Nanobody substitutions against a Bdellovibrionales YceI-like protein

The target is the lipid/polyisoprenoid-binding YceI-like domain-containing protein from Bdellovibrionales.

Target sequence: MKNFNSKLSVAAFAILFSLLSFSHSGQAQSVEVDVKLTPAGDFVAKTTDVKGQAFMKDNAVMAKDVVVSLKNLKTGIELRDKHTKKHLEVEKYPEVVLVKAVGKEGKGKGKIKLRGKEKVVEGTYKVSSDHKTLDASFPIQLSDFDITGINYMGVGVNDKVTVRIQLPLKELVATTKNSK

Starting nanobody, numbered sequentially along the chain: EVQLLESGGGEVQPGGSLRLSCAASGFTFSNYDMSWYRQAPGKQREWVSTIYRVGFTFYAESVKGRFTISRDNAKNTLYLQMSSLRAEDTAVYYCAKGDPDSVPLPGDEDALDYWGQGTLVTVKP

Predicted starting complex, target first:
Amino acid sequence: MKNFNSKLSVAAFAILFSLLSFSHSGQAQSVEVDVKLTPAGDFVAKTTDVKGQAFMKDNAVMAKDVVVSLKNLKTGIELRDKHTKKHLEVEKYPEVVLVKAVGKEGKGKGKIKLRGKEKVVEGTYKVSSDHKTLDASFPIQLSDFDITGINYMGVGVNDKVTVRIQLPLKELVATTKNSK
Amino acid sequence: EVQLLESGGGEVQPGGSLRLSCAASGFTFSNYDMSWYRQAPGKQREWVSTIYRVGFTFYAESVKGRFTISRDNAKNTLYLQMSSLRAEDTAVYYCAKGDPDSVPLPGDEDALDYWGQGTLVTVKP
Repeated sequence: MKNFNSKLSVAAFAILFSLLSFSHSGQAQSVEVDVKLTPAGDFVAKTTDVKGQAFMKDNAVMAKDVVVSLKNLKTGIELRDKHTKKHLEVEKYPEVVLVKAVGKEGKGKGKIKLRGKEKVVEGTYKVSSDHKTLDASFPIQLSDFDITGINYMGVGVNDKVTVRIQLPLKELVATTKNSK
Repeated sequence: EVQLLESGGGEVQPGGSLRLSCAASGFTFSNYDMSWYRQAPGKQREWVSTIYRVGFTFYAESVKGRFTISRDNAKNTLYLQMSSLRAEDTAVYYCAKGDPDSVPLPGDEDALDYWGQGTLVTVKP
């Protein structure tokens, strides 16, 4: 009697876990920012609210108009989320835009618009073995965007932060896209 | 003042070769992406090739495998080696400098801030 009920419960539980696993595998795009504090207290700011993709042709990668919403940016602490969004002026500048980016041989160059300012950034990238995902990493200096004076209880944020972005990647067919 | 001076154009038979040069001055050449464009009579200007400051290169599909872009940062010179030339390659060829605040994509002229005067390449029918 117990074995019959246990077998039914195990089967239902396994089906539920399989469904949950599929839900977690759906994160193909994200931004993470490694933030260093002096003297201690490093954290990662995260969002998955990313719209856009990268393209690959002839072992080169490109992206245009990738939009990151800051509305759901998380830092691991709710009060810090609020203070971070205030410093970024999210009510006025709710989005960060990767205006253009290009890369080849694991090196890349792009232009980001953050807090109303546009800056060129350089970094590195990797393409997944199935060619469906691009992971890029680049430093930024917060002062280049007038993001200064971020302190919490006397602990200051280092000016240089590392941005890590994951994007869906699409291989282009032979037809050249129209330029804009 | 920025200057870009193309040379090496001329007349050539089909299947022939030419090497175009672009002498650059008035800026730190090695810090900038550089491009070649061309314009045939009565047609829109067309992207040919780009070389980025870090050295990687892109080519228009119409010239891939026949044209090679290169640069010599010590001589402040951009090159376009053209081979297997065809009648449809007849055009004025322009050297273009990337805007330091931009990322030039293929065909994205908005990312370019200075153009040369051009050099004519004529491939006989």

All structures and effects on binding described here are a computational model's estimates, and none has been measured.

What happens with A to I at position 111 of the binder, a CDR3 site where alanine has no lasting contact with the target?

Prediction: The design comes out about level with the starting nanobody, which remains the parent sequence. Isoleucine finds no steady partner either. Elsewhere, binder S102 gains a backbone hydrogen bond to target K109 and binder V103 meets target V120, while binder L105 leaves target M62.

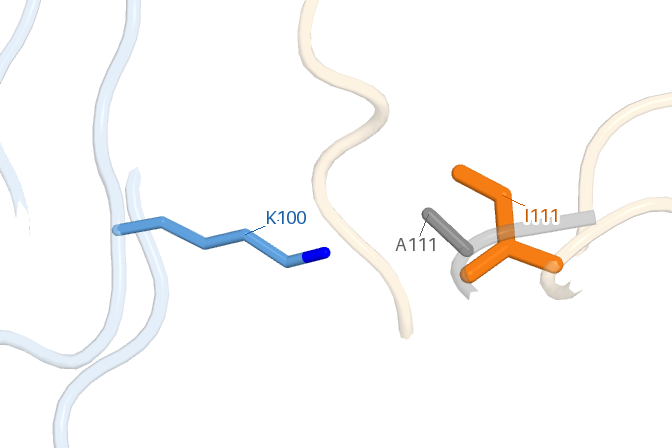
A to I at position 111 is shown near target K100, with the old side chain in gray, the new one in orange and the target in blue. Dashes in these pictures mark polar contacts in a single prediction; a bond that most other predictions lack is treated as absent in the text.

What about V to L at position 54, in CDR2, where valine makes no consistent contact with the target?

Prediction: This design is predicted to bind far more tightly and becomes the parent sequence. Leucine rests against target K107, G108 and E122 and forms a backbone hydrogen bond to K107, although binder L105 loses target M62. Its extra carbon probably lets it reach a surface that valine cannot, including the nonpolar stem of the lysine.

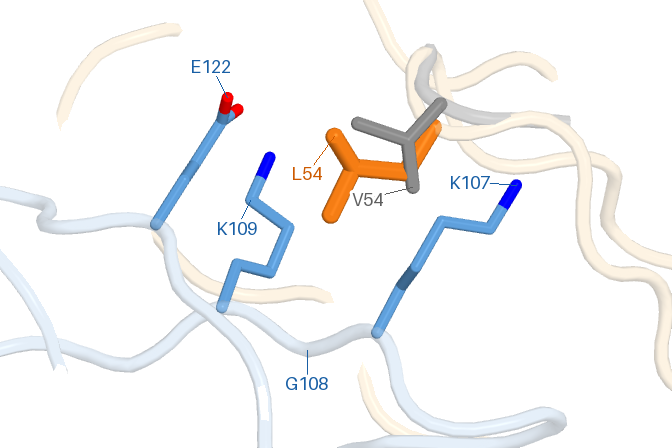
V to L at position 54 is shown with target K107, G108, K109 and E122, the old binder overlaid on the new pose.

Binder Y32, in CDR1, has no steady partner on the target. How does Y to S at position 32 fare?

Prediction: It comes out ahead, and serine is carried forward. Serine does not engage the target itself, but binder F56 now meets target G108, binder S102 hydrogen bonds to target K100, and binder V103 lies against target V102. Removing the ring may let the loops settle differently, though the contacts do not show how.

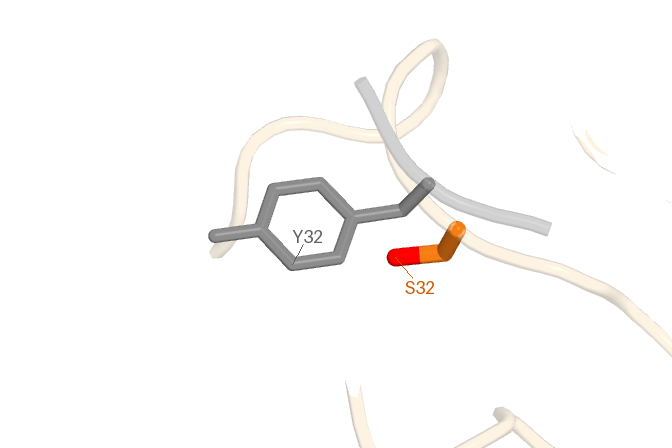
Y to S at position 32 is shown, with no target residue near enough to draw.

In CDR3, binder S102 hydrogen bonds to target K100. What follows from S to F at position 102?

Prediction: Modelled binding is much weaker, so serine stays. The ring only grazes target K109, K111 and V120. Binder V103 loses its backbone hydrogen bond to target K100 and its contact with target V102, and binder F56 leaves target G108. A bulky group with no hydroxyl probably cannot hold this stretch of loop against K100.

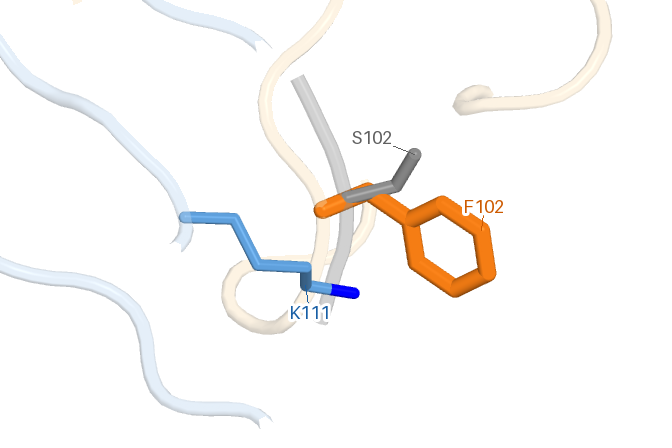
S to F at position 102 appears beside target K111, the old binder overlaid on the new pose.

Binder L54 lies against target K107, G108 and E122, with a backbone hydrogen bond to K107. What does L to D at position 54 do?

Prediction: The substitution is predicted to destabilize the complex greatly and is dropped. Aspartate puts a negative charge near target E122, and the nanobody shifts. Binder F58 loses target K104, while binder S102 and V103 lose their hydrogen bonds to target K100. Lost packing and charge repulsion probably both contribute.

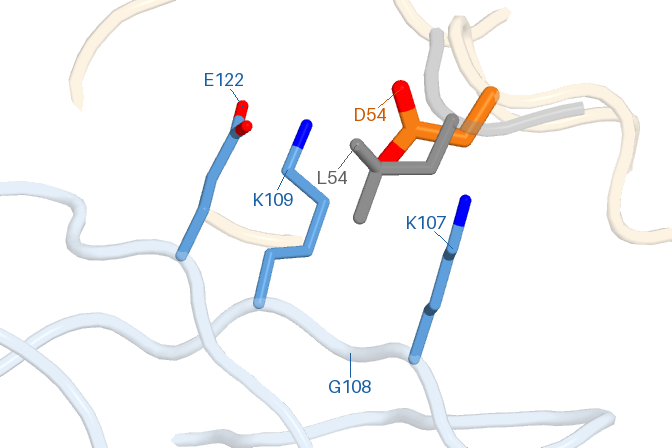
L to D at position 54 is drawn among target K107, G108, K109 and E122.

How does the complex respond to D to Q at position 33, where the CDR1 aspartate leans on target K109 and forms a salt bridge with it?

Prediction: The design falls far behind the parent sequence and is set aside. Glutamine hydrogen bonds to K109, as do binder P100 and S102 through backbone contacts. Binder S102 and V103 lose their hydrogen bonds to target K100, however, and binder F58 loses target M62. Neutral hydrogen bonds seem a poor replacement for the charge pair.

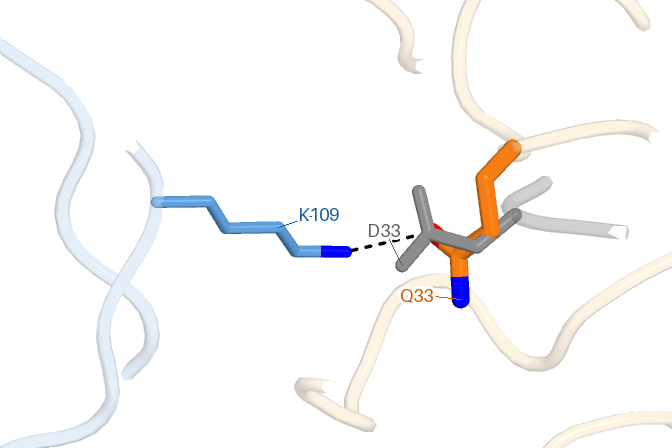
D to Q at position 33 is shown with target K109.

The ring of binder Y52, in CDR2, sits against target V102. What comes of Y to A at position 52?

Prediction: This is expected to hurt badly, and tyrosine is retained. The nanobody cannot be placed on the target with confidence, so no new contacts can be described. Alanine's methyl group is probably too small to cover the nonpolar valine.

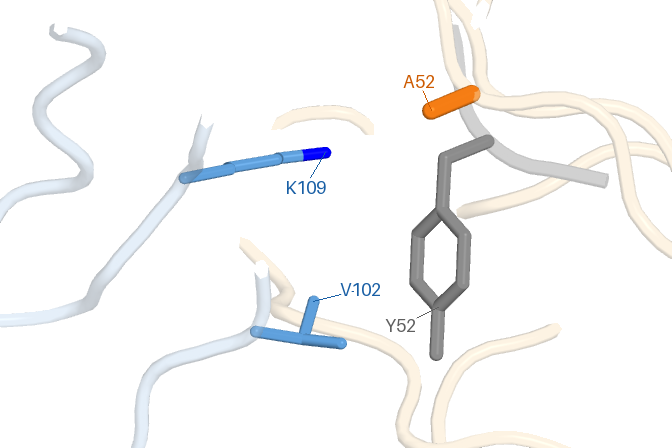
Y to A at position 52 is shown with target V102 and K109.

What if the serine that hydrogen bonds to target K100 takes on a charge, with S to D at position 102?

Prediction: The substitution is predicted to stabilize the complex and joins the parent sequence. Aspartate forms salt bridges with target K100 and K111 and also rests against K111. A short acidic side chain appears well suited to lie between these lysines, adding charge attraction with little extra bulk.

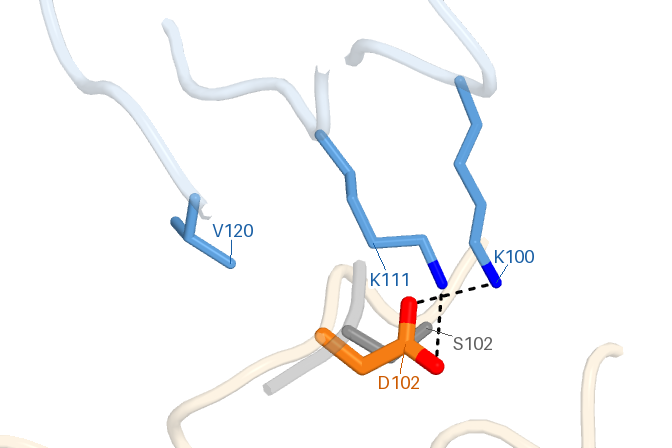
S to D at position 102 appears with target K100, K111 and V120.

Binder V103, in CDR3, nestles against target K109, G110 and V120 and makes a backbone hydrogen bond to target K100. How does V to D at position 103 compare?

Prediction: Computed binding is far weaker, and valine stays. Aspartate keeps the backbone bond and touches target K100, K109 and G110, but loses V120 and forms no salt bridge. Despite the lysines around it, this spot is probably enclosed enough that a carboxylate pays heavily for shedding water.

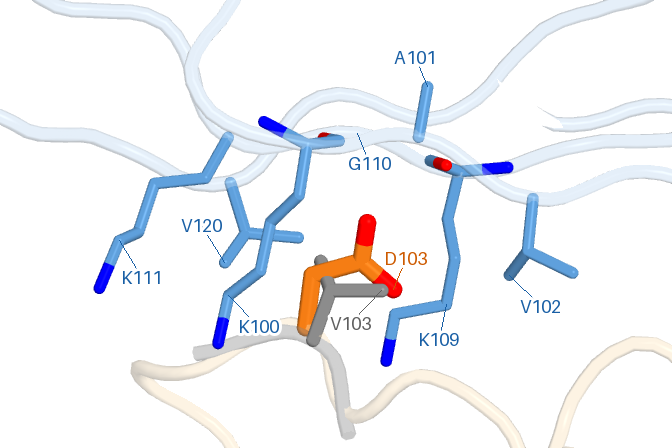
V to D at position 103 is drawn with target K100, A101, V102, K109, G110, K111 and V120.

In the parent sequence, binder L54 now contacts target K107 and G108 and keeps its backbone hydrogen bond to K107. What is the effect of L to N at position 54?

Prediction: The design comes out far behind, so leucine remains. Asparagine only brushes target K107, G108 and E122, and the backbone bond is gone, though binder L105 picks up target V102. Since asparagine is neutral and of similar size, leucine's nonpolar surface is likely what matters here.

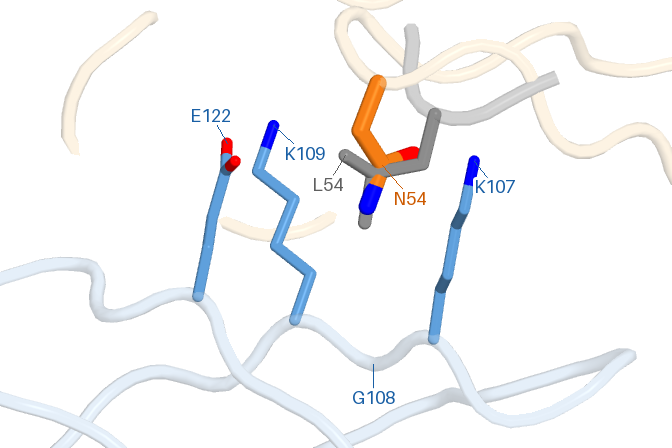
L to N at position 54 is shown with target K107, G108, K109 and E122.

What happens with D to Y at position 102, replacing the aspartate that pairs with target K100 and K111?

Prediction: This design is predicted to bind much more weakly and is not kept. The salt bridges vanish, and tyrosine merely skims target K109, K111 and V120. Binder D101 gains a backbone hydrogen bond to K111, but binder V103 and L105 lose their hold on K100. As with phenylalanine, a large ring seems to displace the loop.

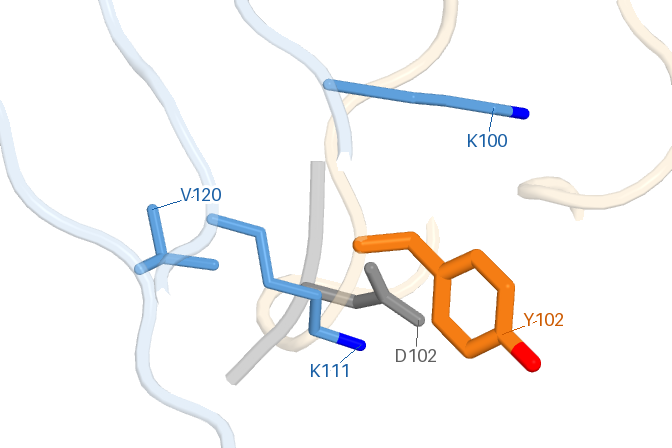
D to Y at position 102 appears beside target K100, K111 and V120.

Binder R53, in CDR2, forms a salt bridge with target E122. How does R to K at position 53 fare?

Prediction: Expected binding is essentially unchanged, and the parent sequence keeps arginine. Lysine makes the same salt bridge, which suggests that either positive side chain can serve.

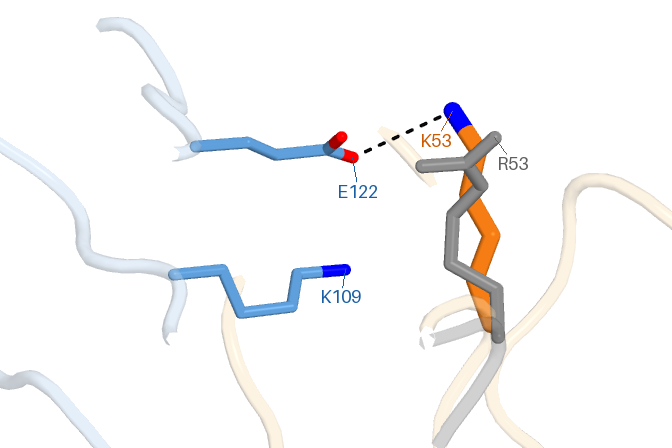
R to K at position 53 is shown with target K109 and E122.

What follows from D to Q at position 108, where the CDR3 aspartate has a salt bridge to target K100?

Prediction: The design comes out roughly even, leaving the parent sequence as it is. Glutamine has only a glancing contact with target K64, while binder D110 takes up a salt bridge with K100. That nearby acid may make up for the loss.

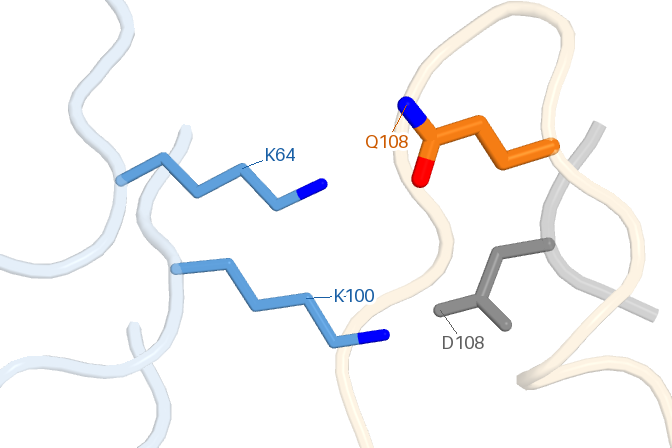
D to Q at position 108 is drawn with target K64 and K100.

Binder F56, in CDR2, spreads over target V102, G103, K104 and G108. What does F to D at position 56 do?

Prediction: It is predicted to destabilize the complex severely, so phenylalanine stays. The nanobody moves, leaving the new aspartate against target K107, and both it and binder D33 near the like charge of target E122. Binder Y52 trades target V102 for K109, and binder L54 loses K107. Glycines leave a flat, exposed stretch of backbone that probably suits a ring much better than a small acid.

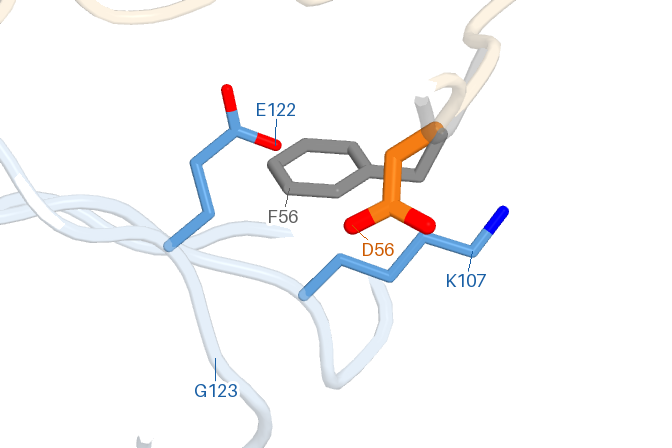
F to D at position 56 is shown with target K107, E122 and G123, the old binder overlaid on the new pose.

What about D to Y at position 33, in place of the aspartate that lies against target K109 and pairs with its charge?

Prediction: The substitution is expected to hurt greatly and is discarded. No reliable arrangement of the complex emerges, so contacts cannot explain the result. Taken with the glutamine design, it suggests that the negative charge matters, and the ring may add crowding.

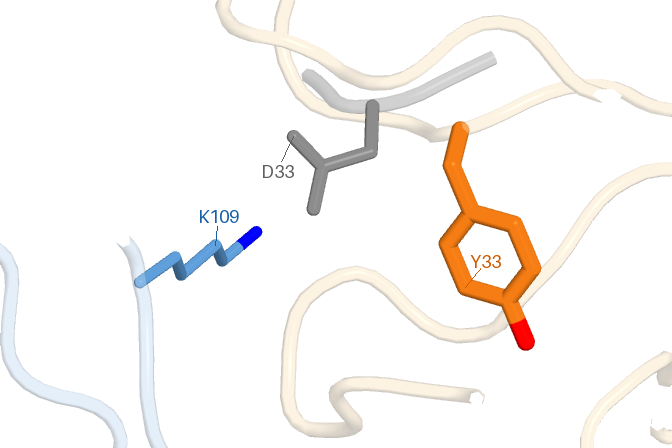
D to Y at position 33 appears next to target K109.

Binder D101, in CDR3, is only in light contact with target K111 and V120. What comes of D to Y at position 101?

Prediction: Modelled binding stays about the same, and aspartate is retained. Tyrosine touches the same residues just as lightly, while binder P106 loses target M62. This side chain probably lies too far toward the edge of the interface to matter much.

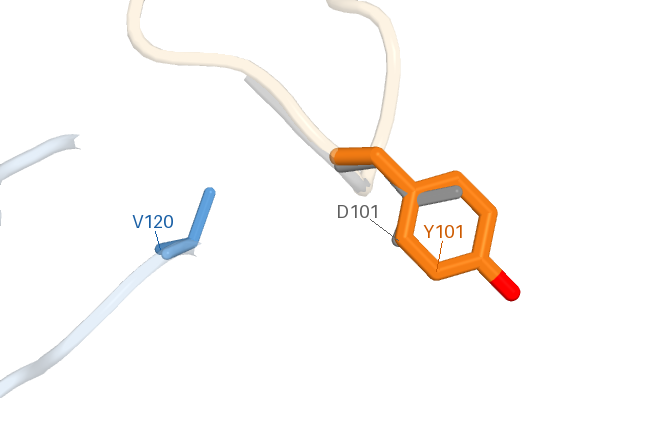
D to Y at position 101 is shown with target V120.

With binder D102 now in place, how does L to D at position 54 fare, replacing the leucine that contacts target K107 and G108?

Prediction: The design again comes out far behind and is not adopted. Aspartate loses the packing and the backbone hydrogen bond to K107, and sits near the negative charge of target E122. The added salt bridges in CDR3 apparently cannot offset this mismatch in CDR2.

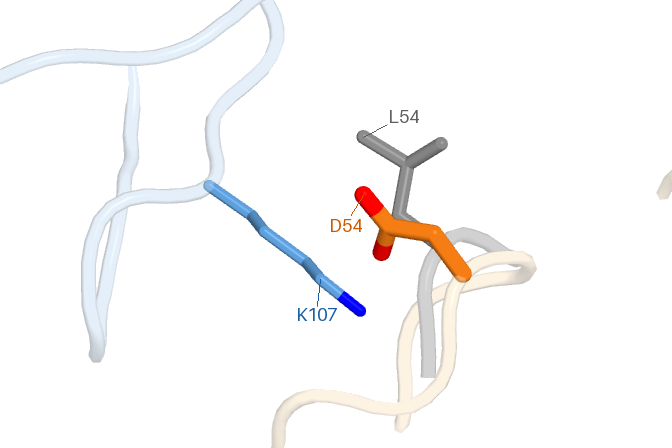
L to D at position 54 is shown with target K107, the old binder overlaid on the new pose.

The best design overall carries Y to S at position 32, V to L at position 54 and S to D at position 102. It is predicted to bind far more tightly than the starting nanobody, and its interface is modelled with confidence.

Its sequence is: EVQLLESGGGEVQPGGSLRLSCAASGFTFSNSDMSWYRQAPGKQREWVSTIYRLGFTFYAESVKGRFTISRDNAKNTLYLQMSSLRAEDTAVYYCAKGDPDDVPLPGDEDALDYWGQGTLVTVKP

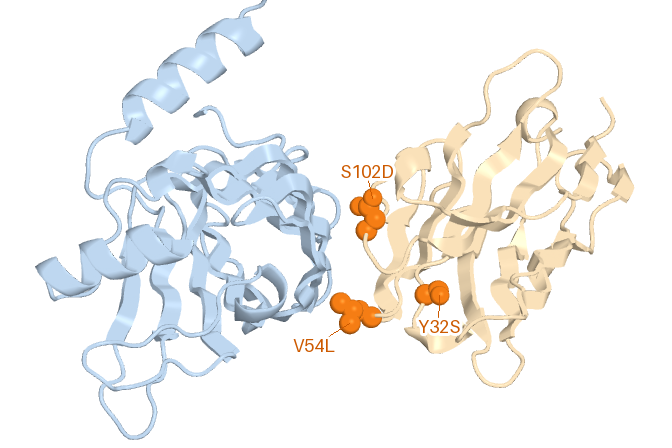
The whole final complex is shown with the target in pale blue, the binder in pale orange and the side chains that differ from the start as orange spheres.

What does this target want from a binder?

The site is a set of lysine-rich strands with valine and glycine between the charges. Over that uncharged surface, the predictions favor nonpolar and aromatic side chains: binder Y52 and F56 around target V102, binder L54 reaching target K107 and G108, and binder V103 against target G110 and V120. They also favor well-placed short acids, with binder D33 facing target K109 and binder D102 between target K100 and K111. Serine is preferred to tyrosine at binder position 32, probably indirectly. There is more latitude at binder positions 53, 101 and 108, which tolerate lysine, tyrosine and glutamine respectively.

The predictions argue against adding acids simply because the target is rich in lysine, since aspartate at binder position 54, 56 or 103 is expected to hurt badly. They also disfavor a shorter or polar side chain at 54, trimming the ring at 52, placing a ring at 102 and giving up the charge at 33.